Interviewer: The starting design is a nanobody against a DUF3572 domain-containing protein from a Hyphomicrobiales bacterium.

The target sequence is MKVVNRLKVPRTKSGLNFQEAETVGAAGFSFLASEPEYFSRFASITGIDLSDVAETAGTREFLGGVLEYLMNDESLLLSFCQNNNFQPASVRSAQLILSGNNSEH

The nanobody sequence is QVQLVESGGGLVQAGGSLRLSCGASGTTSSILVTGWYRQASGKQRELVASILSSGFTNYADSVKGRFTISRDNAKNTVYLQMNSLKPEDTAVYYCKANTLRDGDVNAYWGQGTQVTVSS

Predicted starting complex, target first:
């Protein structure tokens, strides 16, 4: 008799691939850029100049920095996650992938 | 609760090189960004370069291609390699660290180190 297939807790493949992590990072930047107050504070703290962002906004280190900034402000992080339907754990995973904090290949 | 100690400033001829060091101590785990600023006599302090804990670097236009910011996490030290120095680079150089924890930002400054570039 075949037992009704009870799914094991789904094993996530690392949770995110690199392209998915970049999508989360880009959403993080868009979220900061959506409100002048958010972006102004981010720029003031990091020293990043908006005029240079077009050349750098696609880099993994930039997007990883955006997510790290969000993760150090719980209220802002939760607002970001609600706006974009992300879970905070997924944001952490994306940040780690983009920052290269994973073990070597 | 972060202390920053700069070193490596001095007098150098135009075209020369210097490497500035910024050693951090204290509760350094909350540092989000470390940057080098400079202030020439009679001018406002300006950002020269910054490095995020993620590794992202940012440079003022006036130093791009000549200066390189880097970090050694094991030593809690941020470096500014300054090549092809010009008299216009003469200034007091300051290290700054911003910490961010639970939305609270704090800034910590070093005492500054003089860089003088003679023509």
């Amino acid at each position: 008799m075949k037992v009704v297939n009870r799914l094991k807790v789904p094993r996530t493949k690392s949770g995110l691939n690199f392209q998915e992590a970049e999508t989360v990072g880009a959403a993080g930047f868009s979220f900061l850029a959506s409100e002048p107050e958010y972006f102004s504070r981010f720029a003031s703290i990091t020293g990043i100049d908006l005029s240079d962002v077009a050349e750098t906004a696609g880099t993994r280190e930039f997007l990883g920095g955006v997510l790290e900034y969000l993760m150090n402000d719980e209220s802002l992080l939760l607002s970001f996650c609600q706006n974009n339907n992300f879970q905070p754990a997924s944001v952490r995973s994306a940040q780690l992938i983009l920052s290269g904090n994973n073990s070597e290949h | 609760q972060v202390q920053l100690v700069e070193s490596g400033g001095g007098l150098v001829q135009a075209g020369g090189s210097l490497r500035l060091s910024c050693g951090a101590s204290g509760t350094t785990s909350s540092i989000l960004v470390t940057g080098w600023y400079r202030q020439a006599s009679g001018k406002q302090r300006e950002l020269v370069a910054s490095i995020l804990s993620s590794g992202f670097t940012n440079y003022a236009d006036s130093v791009k291609g000549r200066f390189t910011i880097s970090r050694d996490n094991a030593k809690n030290t941020v470096y500014l390699q300054m090549n092809s120095l010009k008299p216009e680079d003469t200034a007091v150089y300051y290290c700054k660290a911003n910490t961010l924890r639970d939305g609270d930002v704090n800034a910590y400054w070093g005492q500054g180190t003089q860089v003088t570039v003679s023509s």

How does it sit?

Designer: Every structure and binding effect we discuss is computed, not measured. Numbering is sequential along each chain, with no antibody scheme. In CDR2, binder L52 and F56 lie around target I48, while binder S53 hydrogen-bonds to target E68. CDR1 rests against target I45, T46, E68 and Y69, and CDR3 reaches target R41, I45, Y69 and N72.

Interviewer: Can you help me understand how N98->W with G103->N affects recognition of the target?

Designer: Predicted recognition suffers badly. Binder N98 hydrogen-bonds to the backbone of target I45, and the backbone of binder G103 to target R41 and N72. The mutant has no reliable placement, perhaps because larger side chains crowd this close approach.

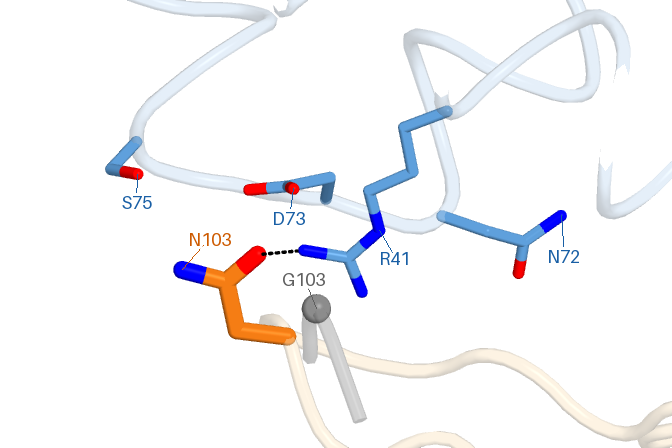
G103->N beside target R41, N72, D73 and S75, with the old side chain gray, the new one orange and the target's residues blue. These views use one predicted model apiece and draw its polar contacts as dashes; the text counts only contacts that most of the models share.

Interviewer: Good or bad for binding: N98->M, R101->S and D102->L?

Designer: Very bad, by prediction. Methionine cannot replicate the hydrogen bonding of asparagine 98, and the other replacements alter the loop beside target N72. No convincing complex emerges to show which matters.

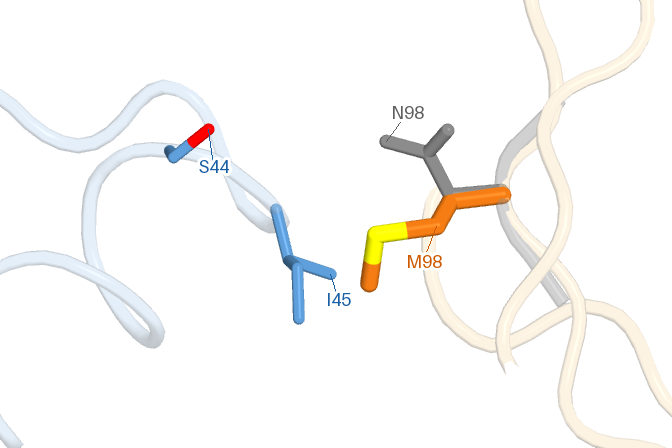
N98->M, laid onto the earlier pose, near target S44 and I45.

Interviewer: Do L32->F, L52->F and L100->R make the binder stickier?

Designer: No, it is predicted to be far less sticky, with no settled position. Binder L32 and L100 both lean on target Y69, and binder L52 on target T46, I48 and G65. Changing them all may disturb too much hydrophobic packing at once.

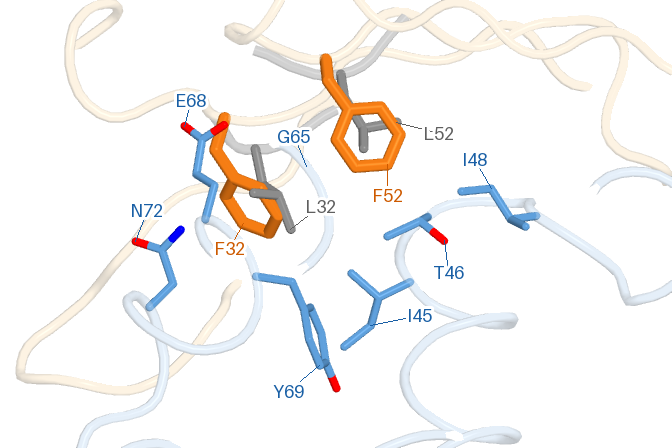
L32->F and L52->F among target T46, I48, G65, E68 and Y69.

Interviewer: Will the target be bound less tightly after L52->A and S53->T?

Designer: Yes, far less tightly in the prediction, which cannot place the mutant with confidence. Alanine removes most of the side chain that meets target T46, I48 and G65, while threonine adds a methyl beside the hydroxyl that bonds to target E68. Either could be costly.

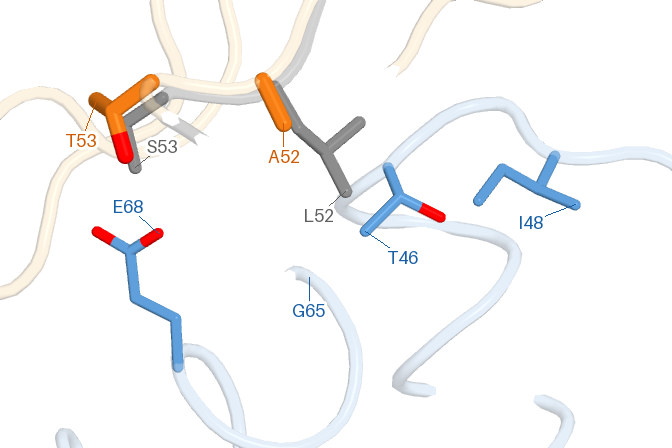
L52->A and S53->T, laid onto the earlier pose, with target T46, I48, G65 and E68.

Interviewer: True or false: a mutant with S30->G, F56->G and D104->E would outperform the incumbent, our best design so far.

Designer: False, it is expected to underperform badly, and its placement is uncertain. Binder S30 and D104 have no lasting contacts, whereas the F56 ring lies against target I48, T56, E61 and F62. Losing that ring is the likeliest cause, though it is not isolated.

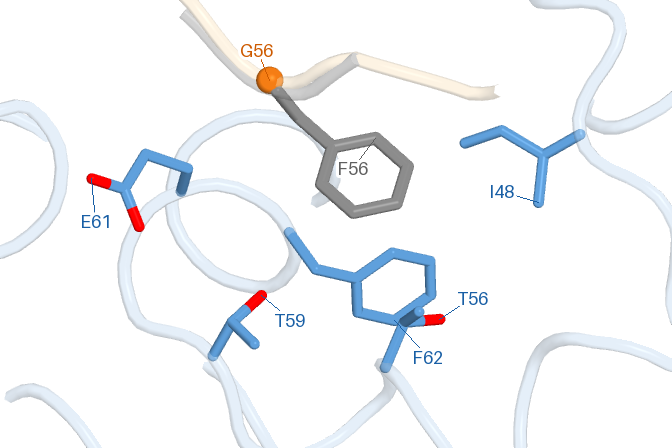
F56->G, laid onto the earlier pose, with target I48, T56, E61 and F62.

Interviewer: How would binding shift with L100->F and D104->L?

Designer: It is predicted to weaken greatly. A rigid ring replaces the leucine against target Y69 and N72, and the loop trades a charge for a greasy side chain. Without a trustworthy structure, the cause stays open.

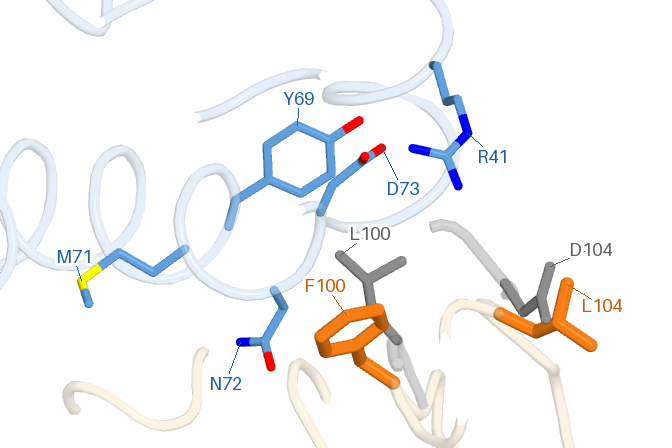
L100->F and D104->L, laid onto the earlier pose, near target R41, Y69, N72 and D73.

Interviewer: What do S54->A and F56->Y do to recognition?

Designer: Modelled recognition suffers. Tyrosine keeps the ring's contacts and adds a hydrogen bond to target T56. Alanine touches target G64 but gives up serine's bonds to the backbone of target E61 and G65, which may outweigh that gain. Binder D61 and D102 also approach like charges, target D49 and E74 respectively.

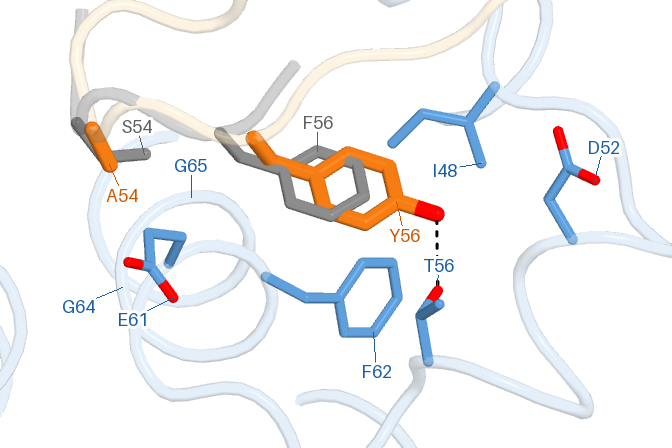
F56->Y and S54->A with target I48, T56, E61, F62, G64 and G65.

Interviewer: Is R101->Y good or bad for binding?

Designer: Neither, by prediction. Both side chains only graze target N72, so this position seems to contribute little. The starting design remains the incumbent.

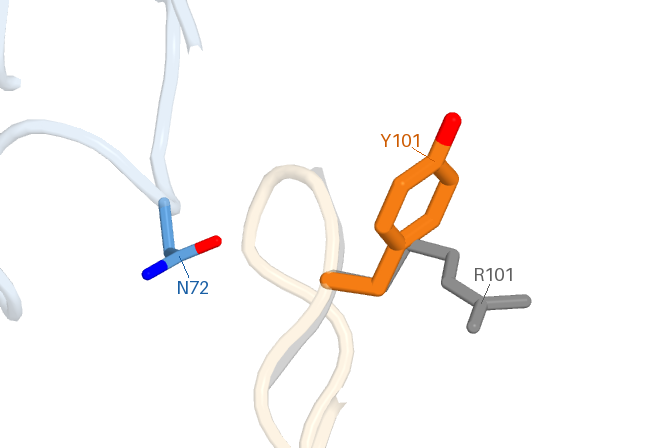
R101->Y beside target N72.

Interviewer: Does F56->W make the binder stickier?

Designer: No, less sticky as modelled. Tryptophan meets the same target residues as phenylalanine, but binder L52 loses its packing against target I48. The larger ring may unsettle its neighbour without reaching anything new.

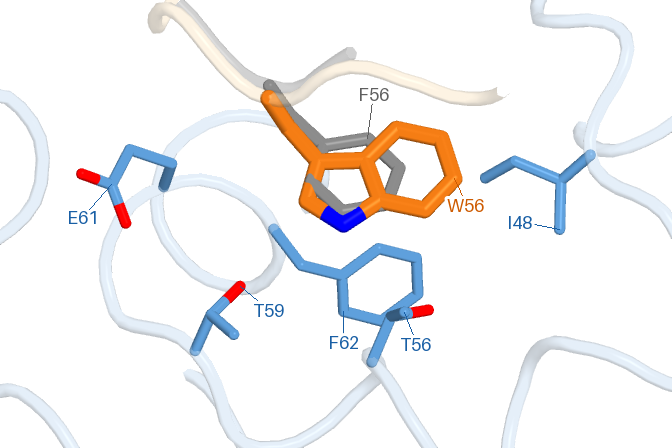
F56->W with target I48, T56, E61 and F62.

Interviewer: Will the target be held less tightly after N58->R and V105->E?

Designer: No, more tightly, the prediction says, and both replacements enter the incumbent. Arginine keeps the hydrogen bond to the backbone of target G47 and adds salt bridges to target D49 and D52. Binder E105 rests on target I45 as valine does. Binder V33, L47 and S50 lose contacts along target I45 to G47. Matching the acidic patch plausibly explains the gain, though the two replacements are not separated.

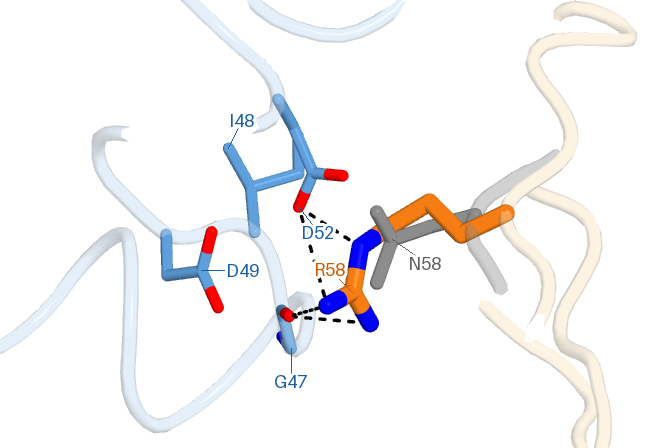
N58->R with target G47, I48, D49 and D52.

Interviewer: True or false: adding F56->H, D102->S and G103->H would beat that incumbent.

Designer: False, predicted binding falls far below it, with no dependable arrangement. Histidine is smaller and more polar than the phenylalanine against target I48 and F62. The other replacements may distort the backbone that hydrogen-bonds to target R41 and N72.

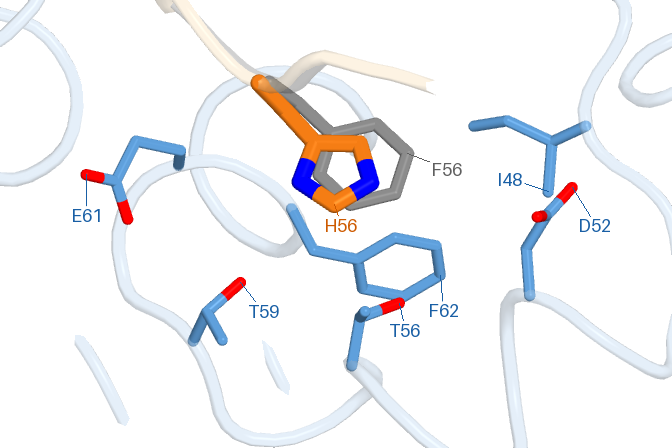
F56->H, laid onto the earlier pose, with target I48, T56, E61 and F62.

Interviewer: How would binding shift if the binder took on L52->F, L100->F and D102->G?

Designer: It is expected to weaken. Yet binder F52 sits more fully on target T46, I48 and G65, and binder F100 extends to target R41, I45 and D73. Glycine keeps the backbone bond to target N72 and removes a like charge near target E74. These contacts do not explain the loss.

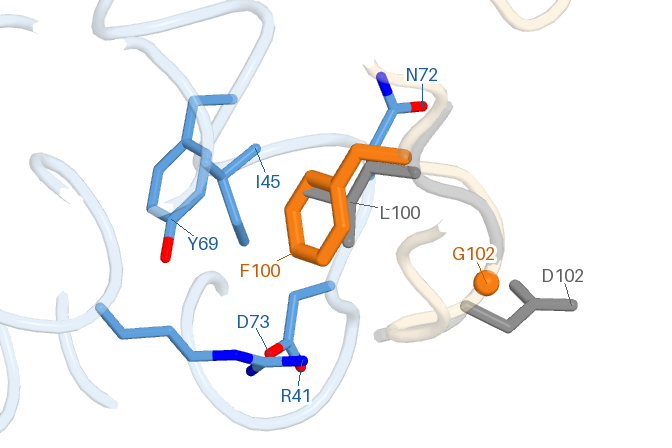
L100->F and D102->G with target R41, I45, Y69, N72 and D73.

Interviewer: How does recognition fare with V33->I and S53->T?

Designer: It suffers greatly in the prediction. Isoleucine settles against target T46, which valine only brushes, and threonine keeps the bond to target E68, so the contacts offer no clear reason. Both mutants carrying S53->T fare very poorly, which casts suspicion on it without isolating it.

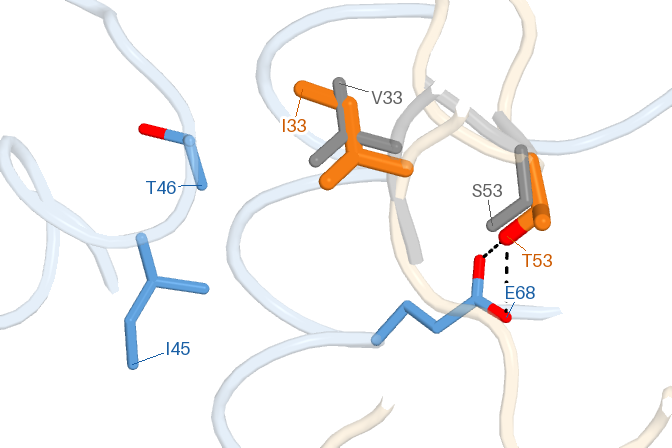
V33->I and S53->T with target I45, T46 and E68.

Interviewer: Good or bad for binding: E105->Y?

Designer: Bad, as computed. Tyrosine lies on target I45 just as glutamate does, and binder N98 regains its bond to that residue's backbone. The ring finds no new partner, but why it does worse is unclear.

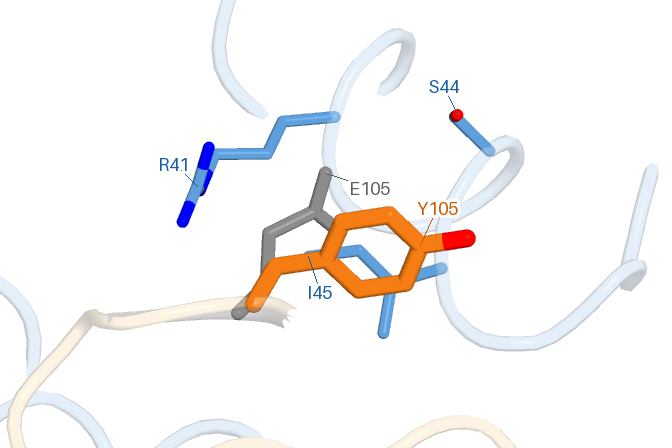
E105->Y near target R41, S44 and I45.

Interviewer: Is the binder stickier with L100->Y?

Designer: Yes, it is predicted to be stickier, and this mutant becomes the incumbent. Leucine touches target Y69 and N72. Tyrosine also covers target R41, I45 and D73, hydrogen-bonds to R41 and D73, and bonds through its backbone to N72. Phenylalanine reaches the same residues in an earlier mutant, so the hydroxyl may be what suits this partly charged site, although phenylalanine never appears alone. The gain comes despite binder R58 losing its salt bridge to target D49, and binder G103 its bond to target N72.

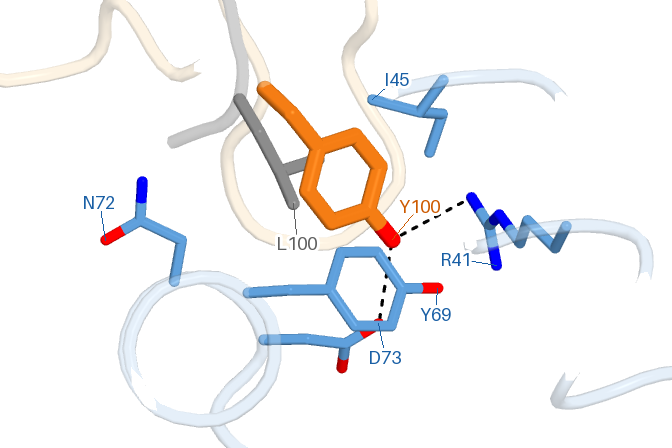
L100->Y with target R41, I45, Y69, N72 and D73.

Interviewer: Will the target be bound less tightly after Y100->L, E105->V and A107->G?

Designer: Yes, much less tightly by prediction, with no clear binding position. Leucine cannot make tyrosine's bonds to target R41 and D73, and valine returns to the position facing target I45. Binder A107 has no stable contact, but glycine there might loosen the loop. Their shares cannot be separated.

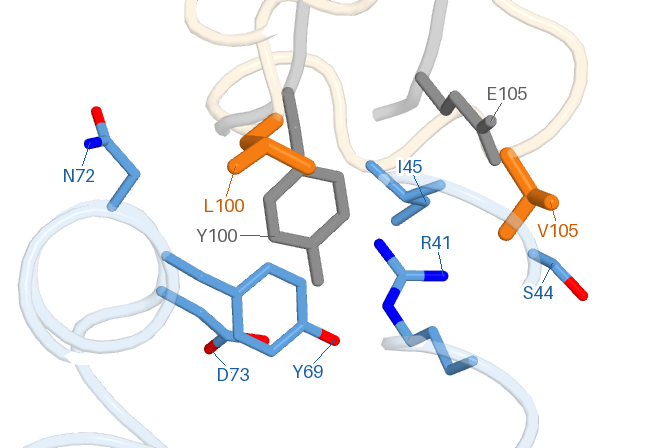
Y100->L and E105->V with target R41, I45, Y69, N72 and D73.

Interviewer: True or false: F56->T, Y100->V and R101->T together would outperform the incumbent.

Designer: False, the mutant is expected to do far worse and cannot be placed reliably. Binder R101 hardly meets the target, so the likelier cause is losing both rings, one against target E61 and F62, the other against target R41 and Y69. Short branched side chains probably cannot span those surfaces.

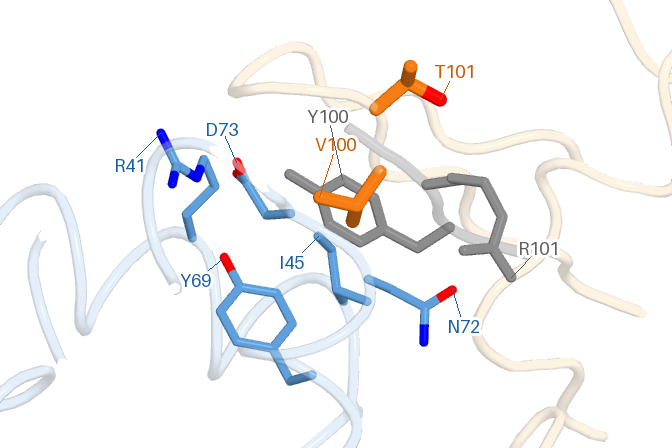
Y100->V and R101->T with target R41, I45, Y69, N72 and D73.

Interviewer: How would S53->P, G55->A and Y100->E shift binding?

Designer: It is predicted to weaken sharply, leaving the geometry uncertain. Proline removes the hydroxyl that bonds to target E68, alanine may strain the turn near target E61, and glutamate puts a negative charge where tyrosine meets target D73. Any of them could contribute.

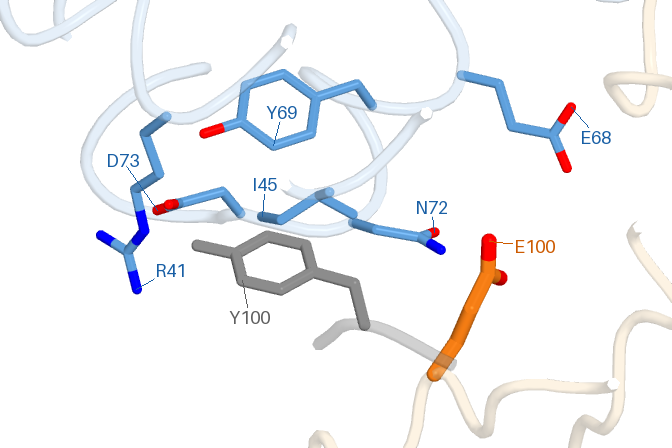
Y100->E, laid onto the earlier pose, with target R41, I45, Y69, N72 and D73.

Interviewer: Can you help me understand the effect of S30->G, L52->W and E105->P on recognition?

Designer: Predicted recognition improves, and all three replacements are kept. In the incumbent, binder L52 rests only on target T46, whereas tryptophan spreads across target F42, T46, I48, F62 and G65. Binder position 30 still skims target N72, and position 105 still lies on target I45. Better filling of a hydrophobic hollow is the likeliest explanation, but glycine and proline could also help by reshaping their loops.

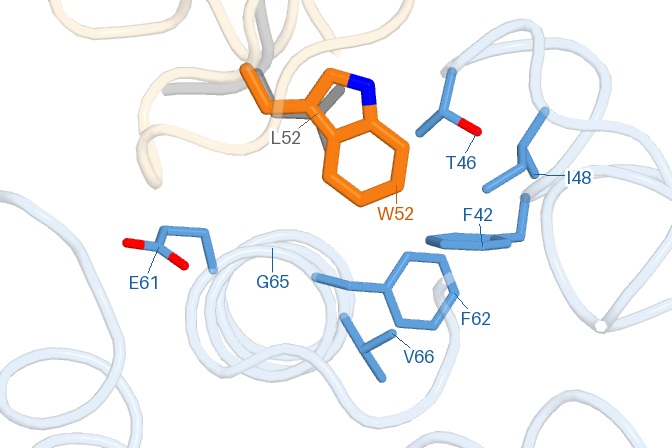
L52->W among target F42, T46, I48, F62 and G65.

Interviewer: Which design is best overall?

Designer: That last mutant, which carries S30->G, L52->W, N58->R, L100->Y and V105->P relative to the start. It is predicted to bind far better than the starting design, and its interface is modelled with confidence.

Its sequence is QVQLVESGGGLVQAGGSLRLSCGASGTTSGILVTGWYRQASGKQRELVASIWSSGFTRYADSVKGRFTISRDNAKNTVYLQMNSLKPEDTAVYYCKANTYRDGDPNAYWGQGTQVTVSS

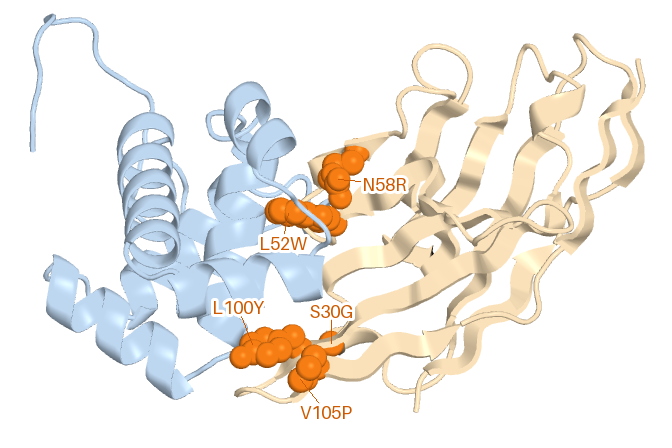
The final complex, with the target pale blue, the binder pale orange and side chains that differ from the start as orange spheres.

Interviewer: So what does this target want from a binder?

Designer: The predictions favor an interface carried by CDR2 and CDR3, with each ring matched to its site. That means tryptophan at binder position 52 for the hollow around target F42, I48 and F62, phenylalanine at binder 56 beside it, and tyrosine at binder 100 to hydrogen-bond with target R41 and D73. Of the gains, only the tyrosine is shown by a lone replacement.

Around the rings, they favor arginine at binder 58 facing target D52, and small serines at binder 53 and 54 to bond with target E68 and the nearby helix backbone. Binder L32 rests on target Y69, binder P105 on target I45, and the backbone of binder D102 pairs with target N72.

They discourage replacing binder F56 or putting tyrosine at 105. With less certainty, since these replacements come in combinations, they also discourage shrinking binder 52, altering either serine, enlarging 98 or 103, and placing a short or charged side chain at 100. Extra contacts alone do not guarantee better predicted binding.